Mutating a nanobody against the toxin HicA

The target was the toxin HicA, with this sequence: MDKKEIINKLTNNNKNIKYSYFCNIIESFGFVCKRQRGSHRIYSRIGISELINIQNVNGEVKPYQVKQFLYLVNKYNLEE

The starting nanobody, numbered sequentially along its chain, was: EVQLVESGGGLVQPGGSLRLSCAASGRTVPIELAGWFRQAPGKGRELVASINWSSGRTYYPDSVEGRFTISRDNAKRMVYLQMNSLRAEDTAVYYCAAEVELTPYTEETYWGQGTQVTVSS

Predicted starting complex, target first:
């Protein structure tokens, strides 16, 4: 799936996003899991100072975590 | 401070190979992530390879997957990029980057000066 299509889908709907699906998405944008503690994964991408903390909540991620990712995509122009 | 110095760039024909090297010197702080970026004229910098220093896990965008290989040598504090099957669109200045842990809760990214790679027939 095209990165722009993925971003459009997440922008239009950030609710009920599966945890494993979202983790695969952010990894496809070059983020690497540095740490996993319980239900949390900490992701970073070289060249980006902000970290992304993704929490598995009953197999899903919270909408604010999707918004945080989308913010970084826009700030760093990651869809290209 | 940590300093990164790239080498190995040059002129190569399409289909050819180059191996870029990046030496990390200065303070001996743990490297957490290393990567290679490239910047073609009039374009922004793009990530072309990264490696998790401890695990060795790598990432490549689709544009270079299967052609480029990042590696590191912990003892020598070196990062390498093996570039095979080079194409004209790979022409760019290539930059080494390393993210180092300054404290358990703080990190800093260092950049090299860049090395030119030109793929031309």
């Amino acid at each position: 799936m095209d990165k722009k299509e993925i971003i459009n889908k997440l922008t239009n709907n950030n609710k009920n996003i599966k945890y494993s699906y979202f983790c695969n998405i952010i990894e496809s944008f070059g983020f690497v899991c540095k740490r996993q503690r319980g239900s949390h994964r900490i992701y970073s991408r070289i060249g980006i100072s902000e970290l992304i903390n993704i929490q598995n909540v009953n197999g899903e991620v919270k909408p604010y975590q999707v918004k945080q990712f989308l913010y970084l995509v826009n700030k760093y122009n990651l869809e290209e | 401070e940590v300093q990164l110095v790239e080498s190995g760039g040059g002129l190569v024909q399409p289909g050819g190979s180059l191996r870029l090297s990046c030496a990390a010197s200065g303070r001996t702080v743990p490297i957490e992530l290393a990567g290679w970026f490239r910047q073609a004229p009039g374009k922004g910098r793009e990530l072309v390879a990264s490696i998790n220093w401890s695990s060795g896990r790598t990432y490549y965008p689709d544009s270079v997957e299967g052609r480029f290989t990042i590696s590191r040598d912990n003892a020598k504090r070196m990062v390498y990029l093996q570039m095979n099957s080079l194409r004209a669109e790979d022409t760019a200045v290539y930059y080494c980057a390393a993210e180092v842990e300054l404290t358990p809760y703080t990190e800093e990214t260092y950049w090299g000066q860049g090395t030119q790679v030109t793929v031309s027939s």

All structures and effects on binding described here are a model's predictions, and none were measured.

The first design carried A97S in the nanobody's CDR3, where Ala97 rested against the target's Ile46. It scored below the starting design. The model could not place the mutant on HicA with confidence, perhaps because a polar hydroxyl is a poor neighbor for isoleucine's hydrocarbon side chain.

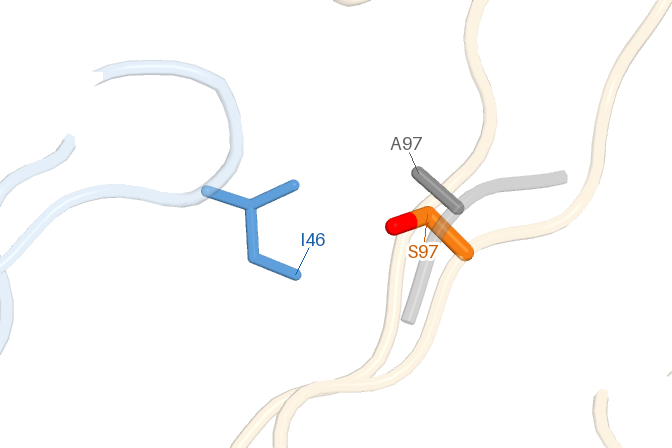
A97S near the target's Ile46, with the old side chain in gray, the new one in orange and target residues in blue. Only one of the repeated predictions is pictured each time, with dashes for its possible hydrogen bonds; some don't hold up in repeat predictions, and the text doesn't count them.

S50G removed the side chain of Ser50, a CDR2 residue that only grazed the target's Ile46. This design also underperformed in silico, and its binding mode was uncertain. So faint a contact does not explain the loss, though glycine may have loosened the local backbone.

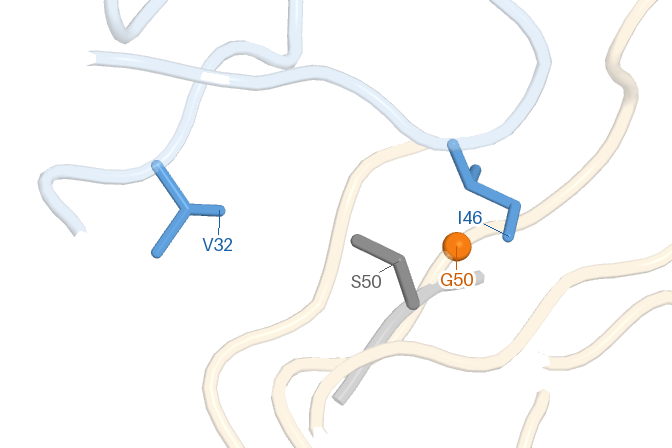
S50G with the target's Val32 and Ile46.

In CDR1, E32Q replaced a glutamate that lay against the target's Lys34 and formed a salt bridge with it. The score was about level, and Glu32 stayed. The glutamine kept the close contact and made a hydrogen bond to Lys34, suggesting that a neutral partner of similar shape could stand in for the charge.

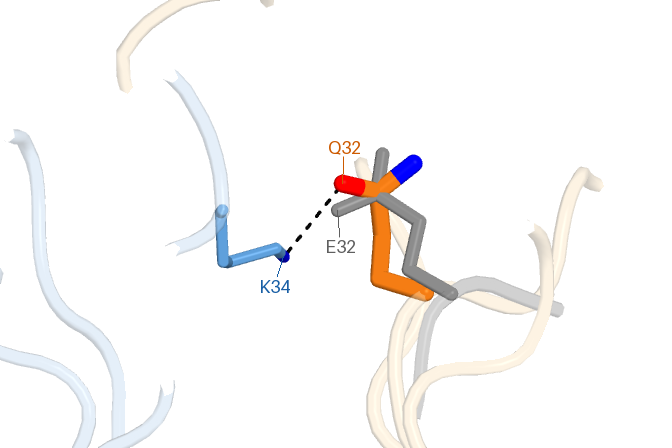
E32Q beside the target's Lys34.

Y59N changed Tyr59 of CDR2, whose ring sat against the target's Phe29 and Gly30. The modelled interface deteriorated, and no reliable placement emerged. Asparagine probably lacked the reach and broad surface to cover that patch.

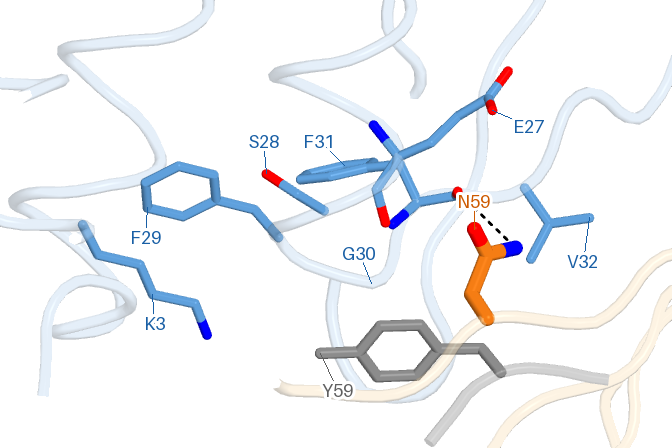
Y59N with the target's Lys3 and the stretch from Glu27 to Val32.

Next came E99W, at a CDR3 glutamate that formed another salt bridge with the target's Lys34. It scored below the starting design and gave no dependable complex. Tryptophan's large, rigid ring system may have been hard to accommodate here.

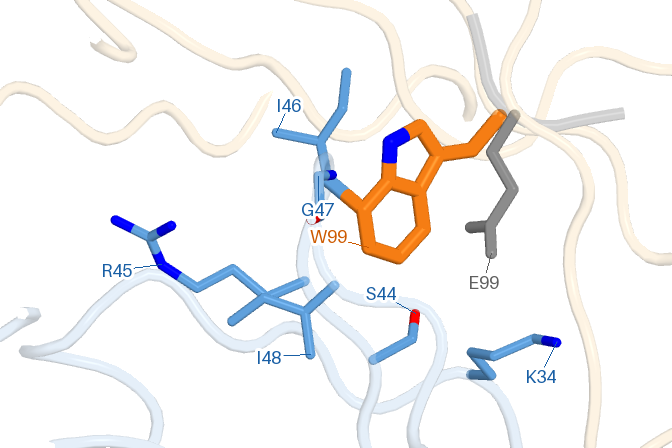
E99W with the target's Lys34 and Ser44 through Ile48.

A97R put arginine in place of the alanine touching the target's Ile46. It was predicted to diminish binding, with the nanobody's position left in doubt. Taken with the serine result, this suggested a site suited to something both small and nonpolar.

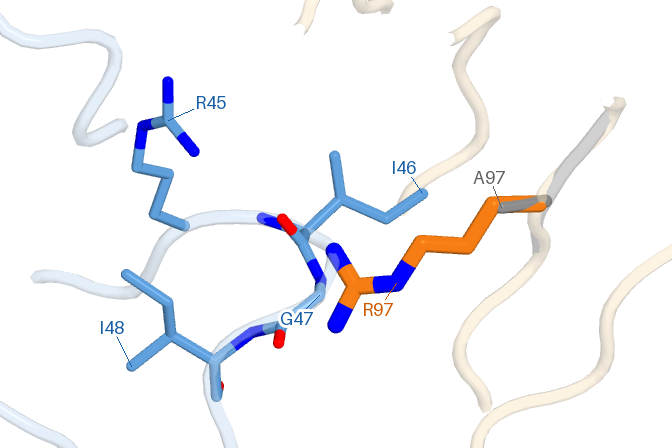
A97R laid onto the earlier design's pose, with the target's Arg45 through Ile48.

One residue along, A98W replaced a CDR3 alanine that had only marginal contact with the target's Ile46. The design underperformed in silico, again without a trustworthy pose. Light contact need not mean spare room, and the added bulk may have disturbed the loop or the nanobody's own core.

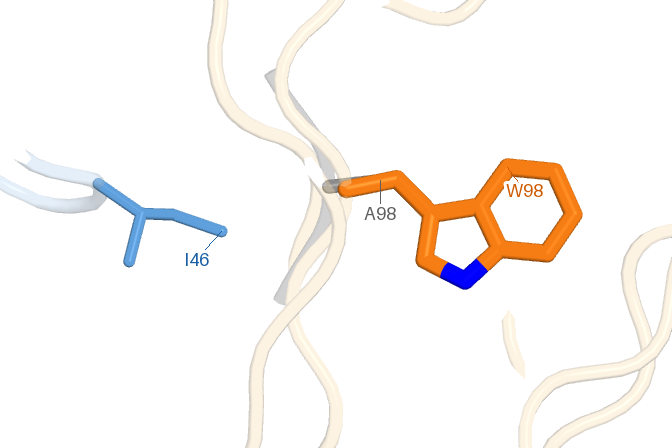
A98W near the target's Ile46.

A34K altered the nanobody's Ala34, in CDR1, which also just brushed the target's Ile46. It scored below the starting design, and the model was unsure how it would dock. A long, charged lysine was likely a poor match for these hydrophobic surroundings.

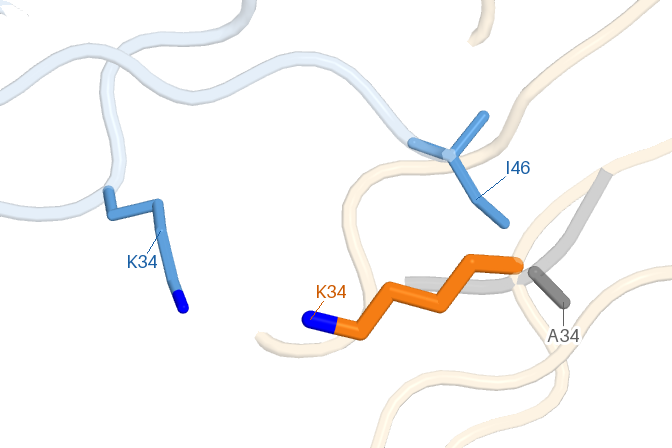
The nanobody's A34K laid onto the earlier design's pose, with the target's Lys34 and Ile46.

E107V exchanged Glu107 of CDR3, also salt-bridged to the target's Lys34, for valine. The modelled interface improved greatly, making this the best design so far. Val107 settled against the target's Leu51. A compact hydrophobic contact was apparently worth more than this salt bridge, perhaps because the nanobody's Glu32 and Glu99 already served the same lysine.

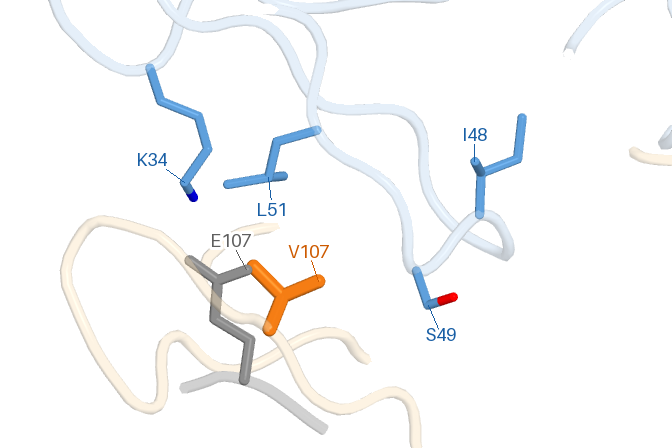
E107V with the target's Lys34, Ile48, Ser49 and Leu51.

With Val107 in place, E99S shortened Glu99, which now had a hydrogen bond to the target's Ser44 as well as its salt bridge to Lys34. The design outperformed its parent in silico, and the mutation was kept. Ser99 made only glancing contact with Ile46, while the nanobody's Glu32 took over the hydrogen bond to Ser44. A small residue may have eased crowding and let the neighbors settle, which would also fit the earlier result with tryptophan.

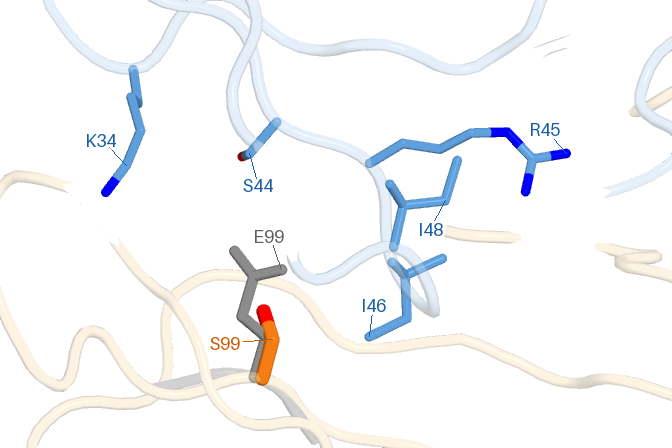
E99S with the target's Lys34, Ser44, Arg45, Ile46 and Ile48.

S50V was then tried at the CDR2 serine, still only skimming the target's Ile46. It scored far below the best design so far. Valine made faint contact with Gly30 and Ile46. The nanobody's Thr109 gained a hydrogen bond to the backbone of the target's Gly47, but its framework residue Leu47 lost contact with Ile46. The branched side chain may have nudged Ile46 out of its seat.

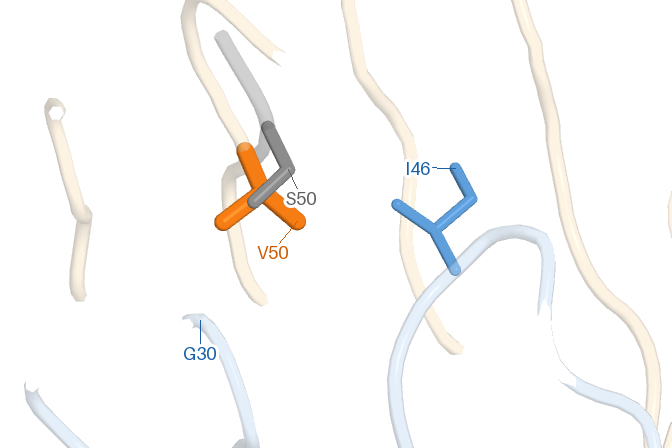
S50V with the target's Gly30 and Ile46.

E101F replaced a CDR3 glutamate that by now formed salt bridges with the target's Lys34 and Arg35. The mutation was predicted to diminish binding. Phe101 reached Leu51, but that contact seemingly did not make up for the lost charge pairing. Trading an acid for a hydrophobic residue had paid off at position 107, but this acid appeared to matter more.

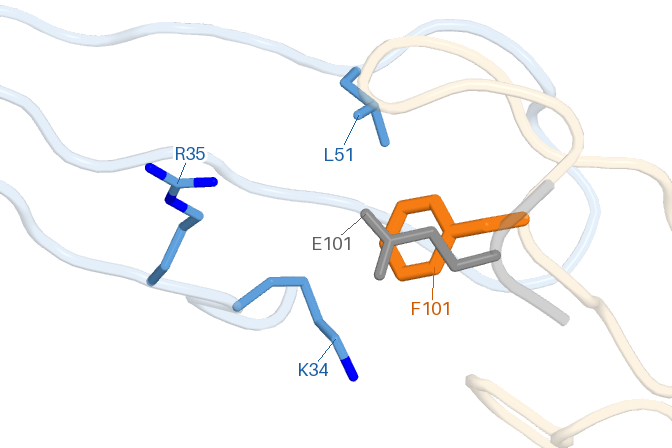
E101F with the target's Lys34, Arg35 and Leu51.

L33P changed Leu33 of CDR1, which nestled among the target's Val32, Arg45 and Ile46. The modelled interface deteriorated sharply. Proline retained only the Ile46 contact. Although the nanobody's Tyr105 gained a backbone hydrogen bond with Leu51, its Glu32 lost the hydrogen bond to Ser44, Glu101 lost the salt bridge to Lys34, and Pro104 lost a backbone hydrogen bond to Arg35. Proline's short reach and constrained backbone probably shifted the fit well beyond CDR1.

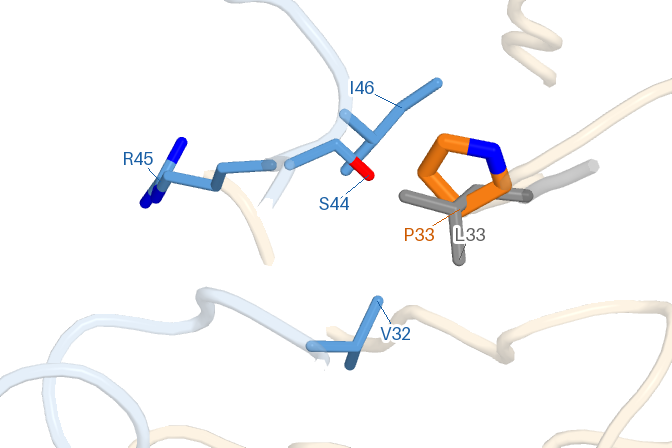
L33P with the target's Val32, Ser44, Arg45 and Ile46.

Y59E returned to Tyr59, which at this stage covered the target's Phe29 and Gly30 and hydrogen-bonded to Lys3 and the backbone of Ser28. The design scored far below the best so far. Glu59 held no consistent contact with HicA, and a new hydrogen bond from the nanobody's Thr109 to the Gly47 backbone did not compensate. As with asparagine, the missing aromatic ring was the likely problem.

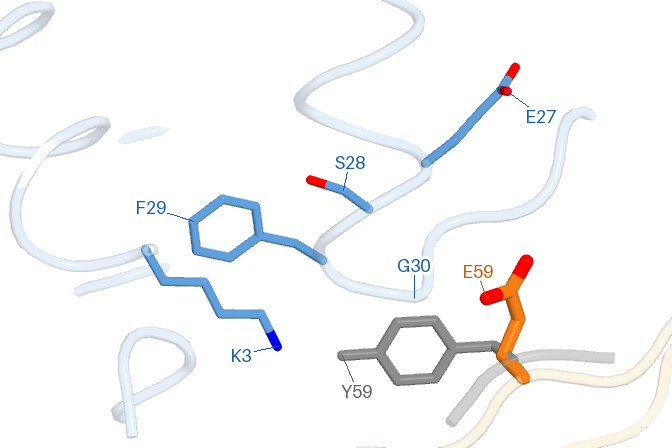
Y59E with the target's Lys3 and Glu27 through Gly30.

V107Y enlarged Val107, which in the best design so far leaned on the target's Ser49. It underperformed in silico by a wide margin. Tyrosine touched Lys34, Ser44 and Leu51 and made a backbone hydrogen bond with Ser49, and the nanobody's Ser50 drew closer to Ile46. However, Glu32 lost its hydrogen bond to Ser44, Leu33 its contact with Val32, and Glu101 its salt bridge to Arg35. The ring seemed to win its own contacts by displacing those of other nanobody residues.

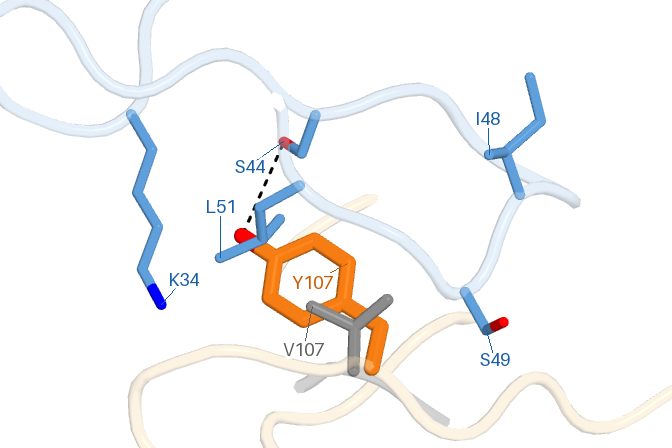
V107Y with the target's Lys34, Ser44, Ile48, Ser49 and Leu51.

S50Y introduced tyrosine where Ser50 lightly touched the target's Ile46. Predicted binding fell steeply, and the model found no convincing arrangement. The ring was probably too large. With glycine and valine also scoring below serine, the position appeared to tolerate little change in size either way.

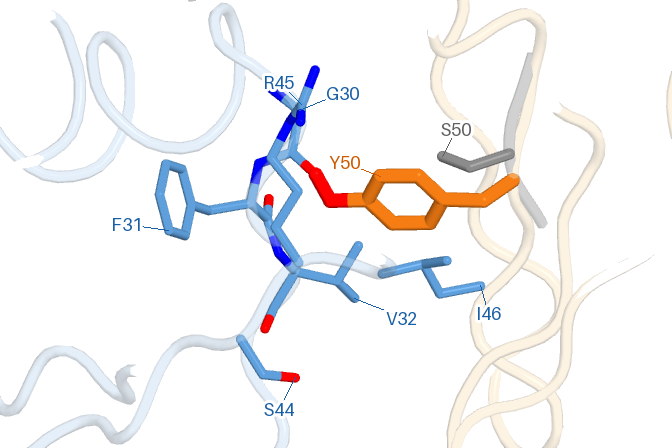
S50Y with the target's Gly30 through Val32 and Ser44 through Ile46.

N52Q lengthened Asn52, a CDR2 residue lying against the target's Val32. It was predicted to boost binding and was kept. Gln52 preserved the Val32 contact and added a hydrogen bond to the backbone of Cys33, while the nanobody's Ser50 fitted more closely against Ile46. The extra methylene group likely brought the amide within reach of the target's strand.

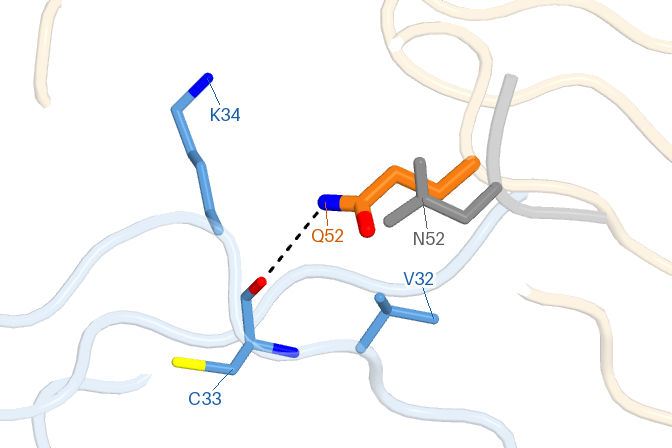
N52Q with the target's Val32, Cys33 and Lys34.

The best design overall combined E107V, E99S and N52Q. It scored far above the start and had a confidently modelled interface. Its sequence was: EVQLVESGGGLVQPGGSLRLSCAASGRTVPIELAGWFRQAPGKGRELVASIQWSSGRTYYPDSVEGRFTISRDNAKRMVYLQMNSLRAEDTAVYYCAASVELTPYTVETYWGQGTQVTVSS

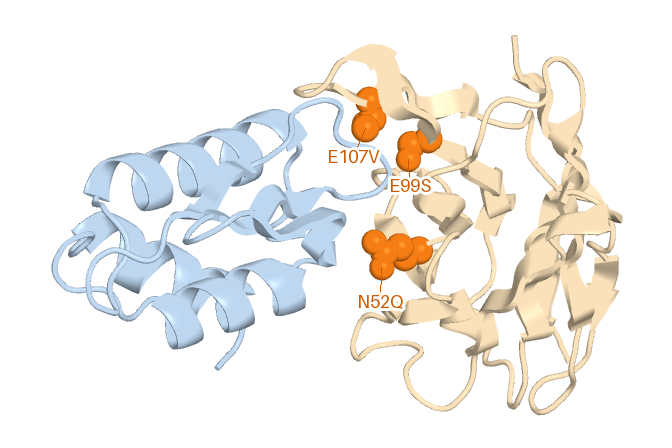
The whole final complex, with HicA in pale blue, the nanobody in pale orange and the side chains that differ from the start as orange spheres.

The predictions favored a close, largely hydrophobic seat for HicA's Ile46, formed by the nanobody's Leu33, Phe37, Leu47, Ser50 and Ala97. Leucine at 33 also spanned the target's Val32, Ser44 and Arg45. Positions 50 and 97 did best with their original serine and alanine, and the nearby alanines at 34 and 98 were preferred to the larger residues tried.

On one flank, the model favored an aromatic Tyr59 over the target's Ser28 to Gly30, and a Gln52 long enough to reach the Cys33 backbone. On the other, it favored a small serine at 99 and a compact valine at 107, with Pro104, Tyr105 and Val107 making backbone hydrogen bonds to the target's Arg35, Leu51 and Ser49, respectively. The target's Lys34 was best served by a few well-placed partners: an acid at 101 and glutamate at 32, where glutamine had scored about the same in the starting design.

The predictions argued against bulk or charge beside Ile46, proline at 33, smaller polar residues at 59, and large rings at 99, 101 or 107. They also argued against simply accumulating contacts, since giving up a salt bridge sometimes improved the modelled interface, while a side chain that touched more of HicA could cost its neighbors their hold.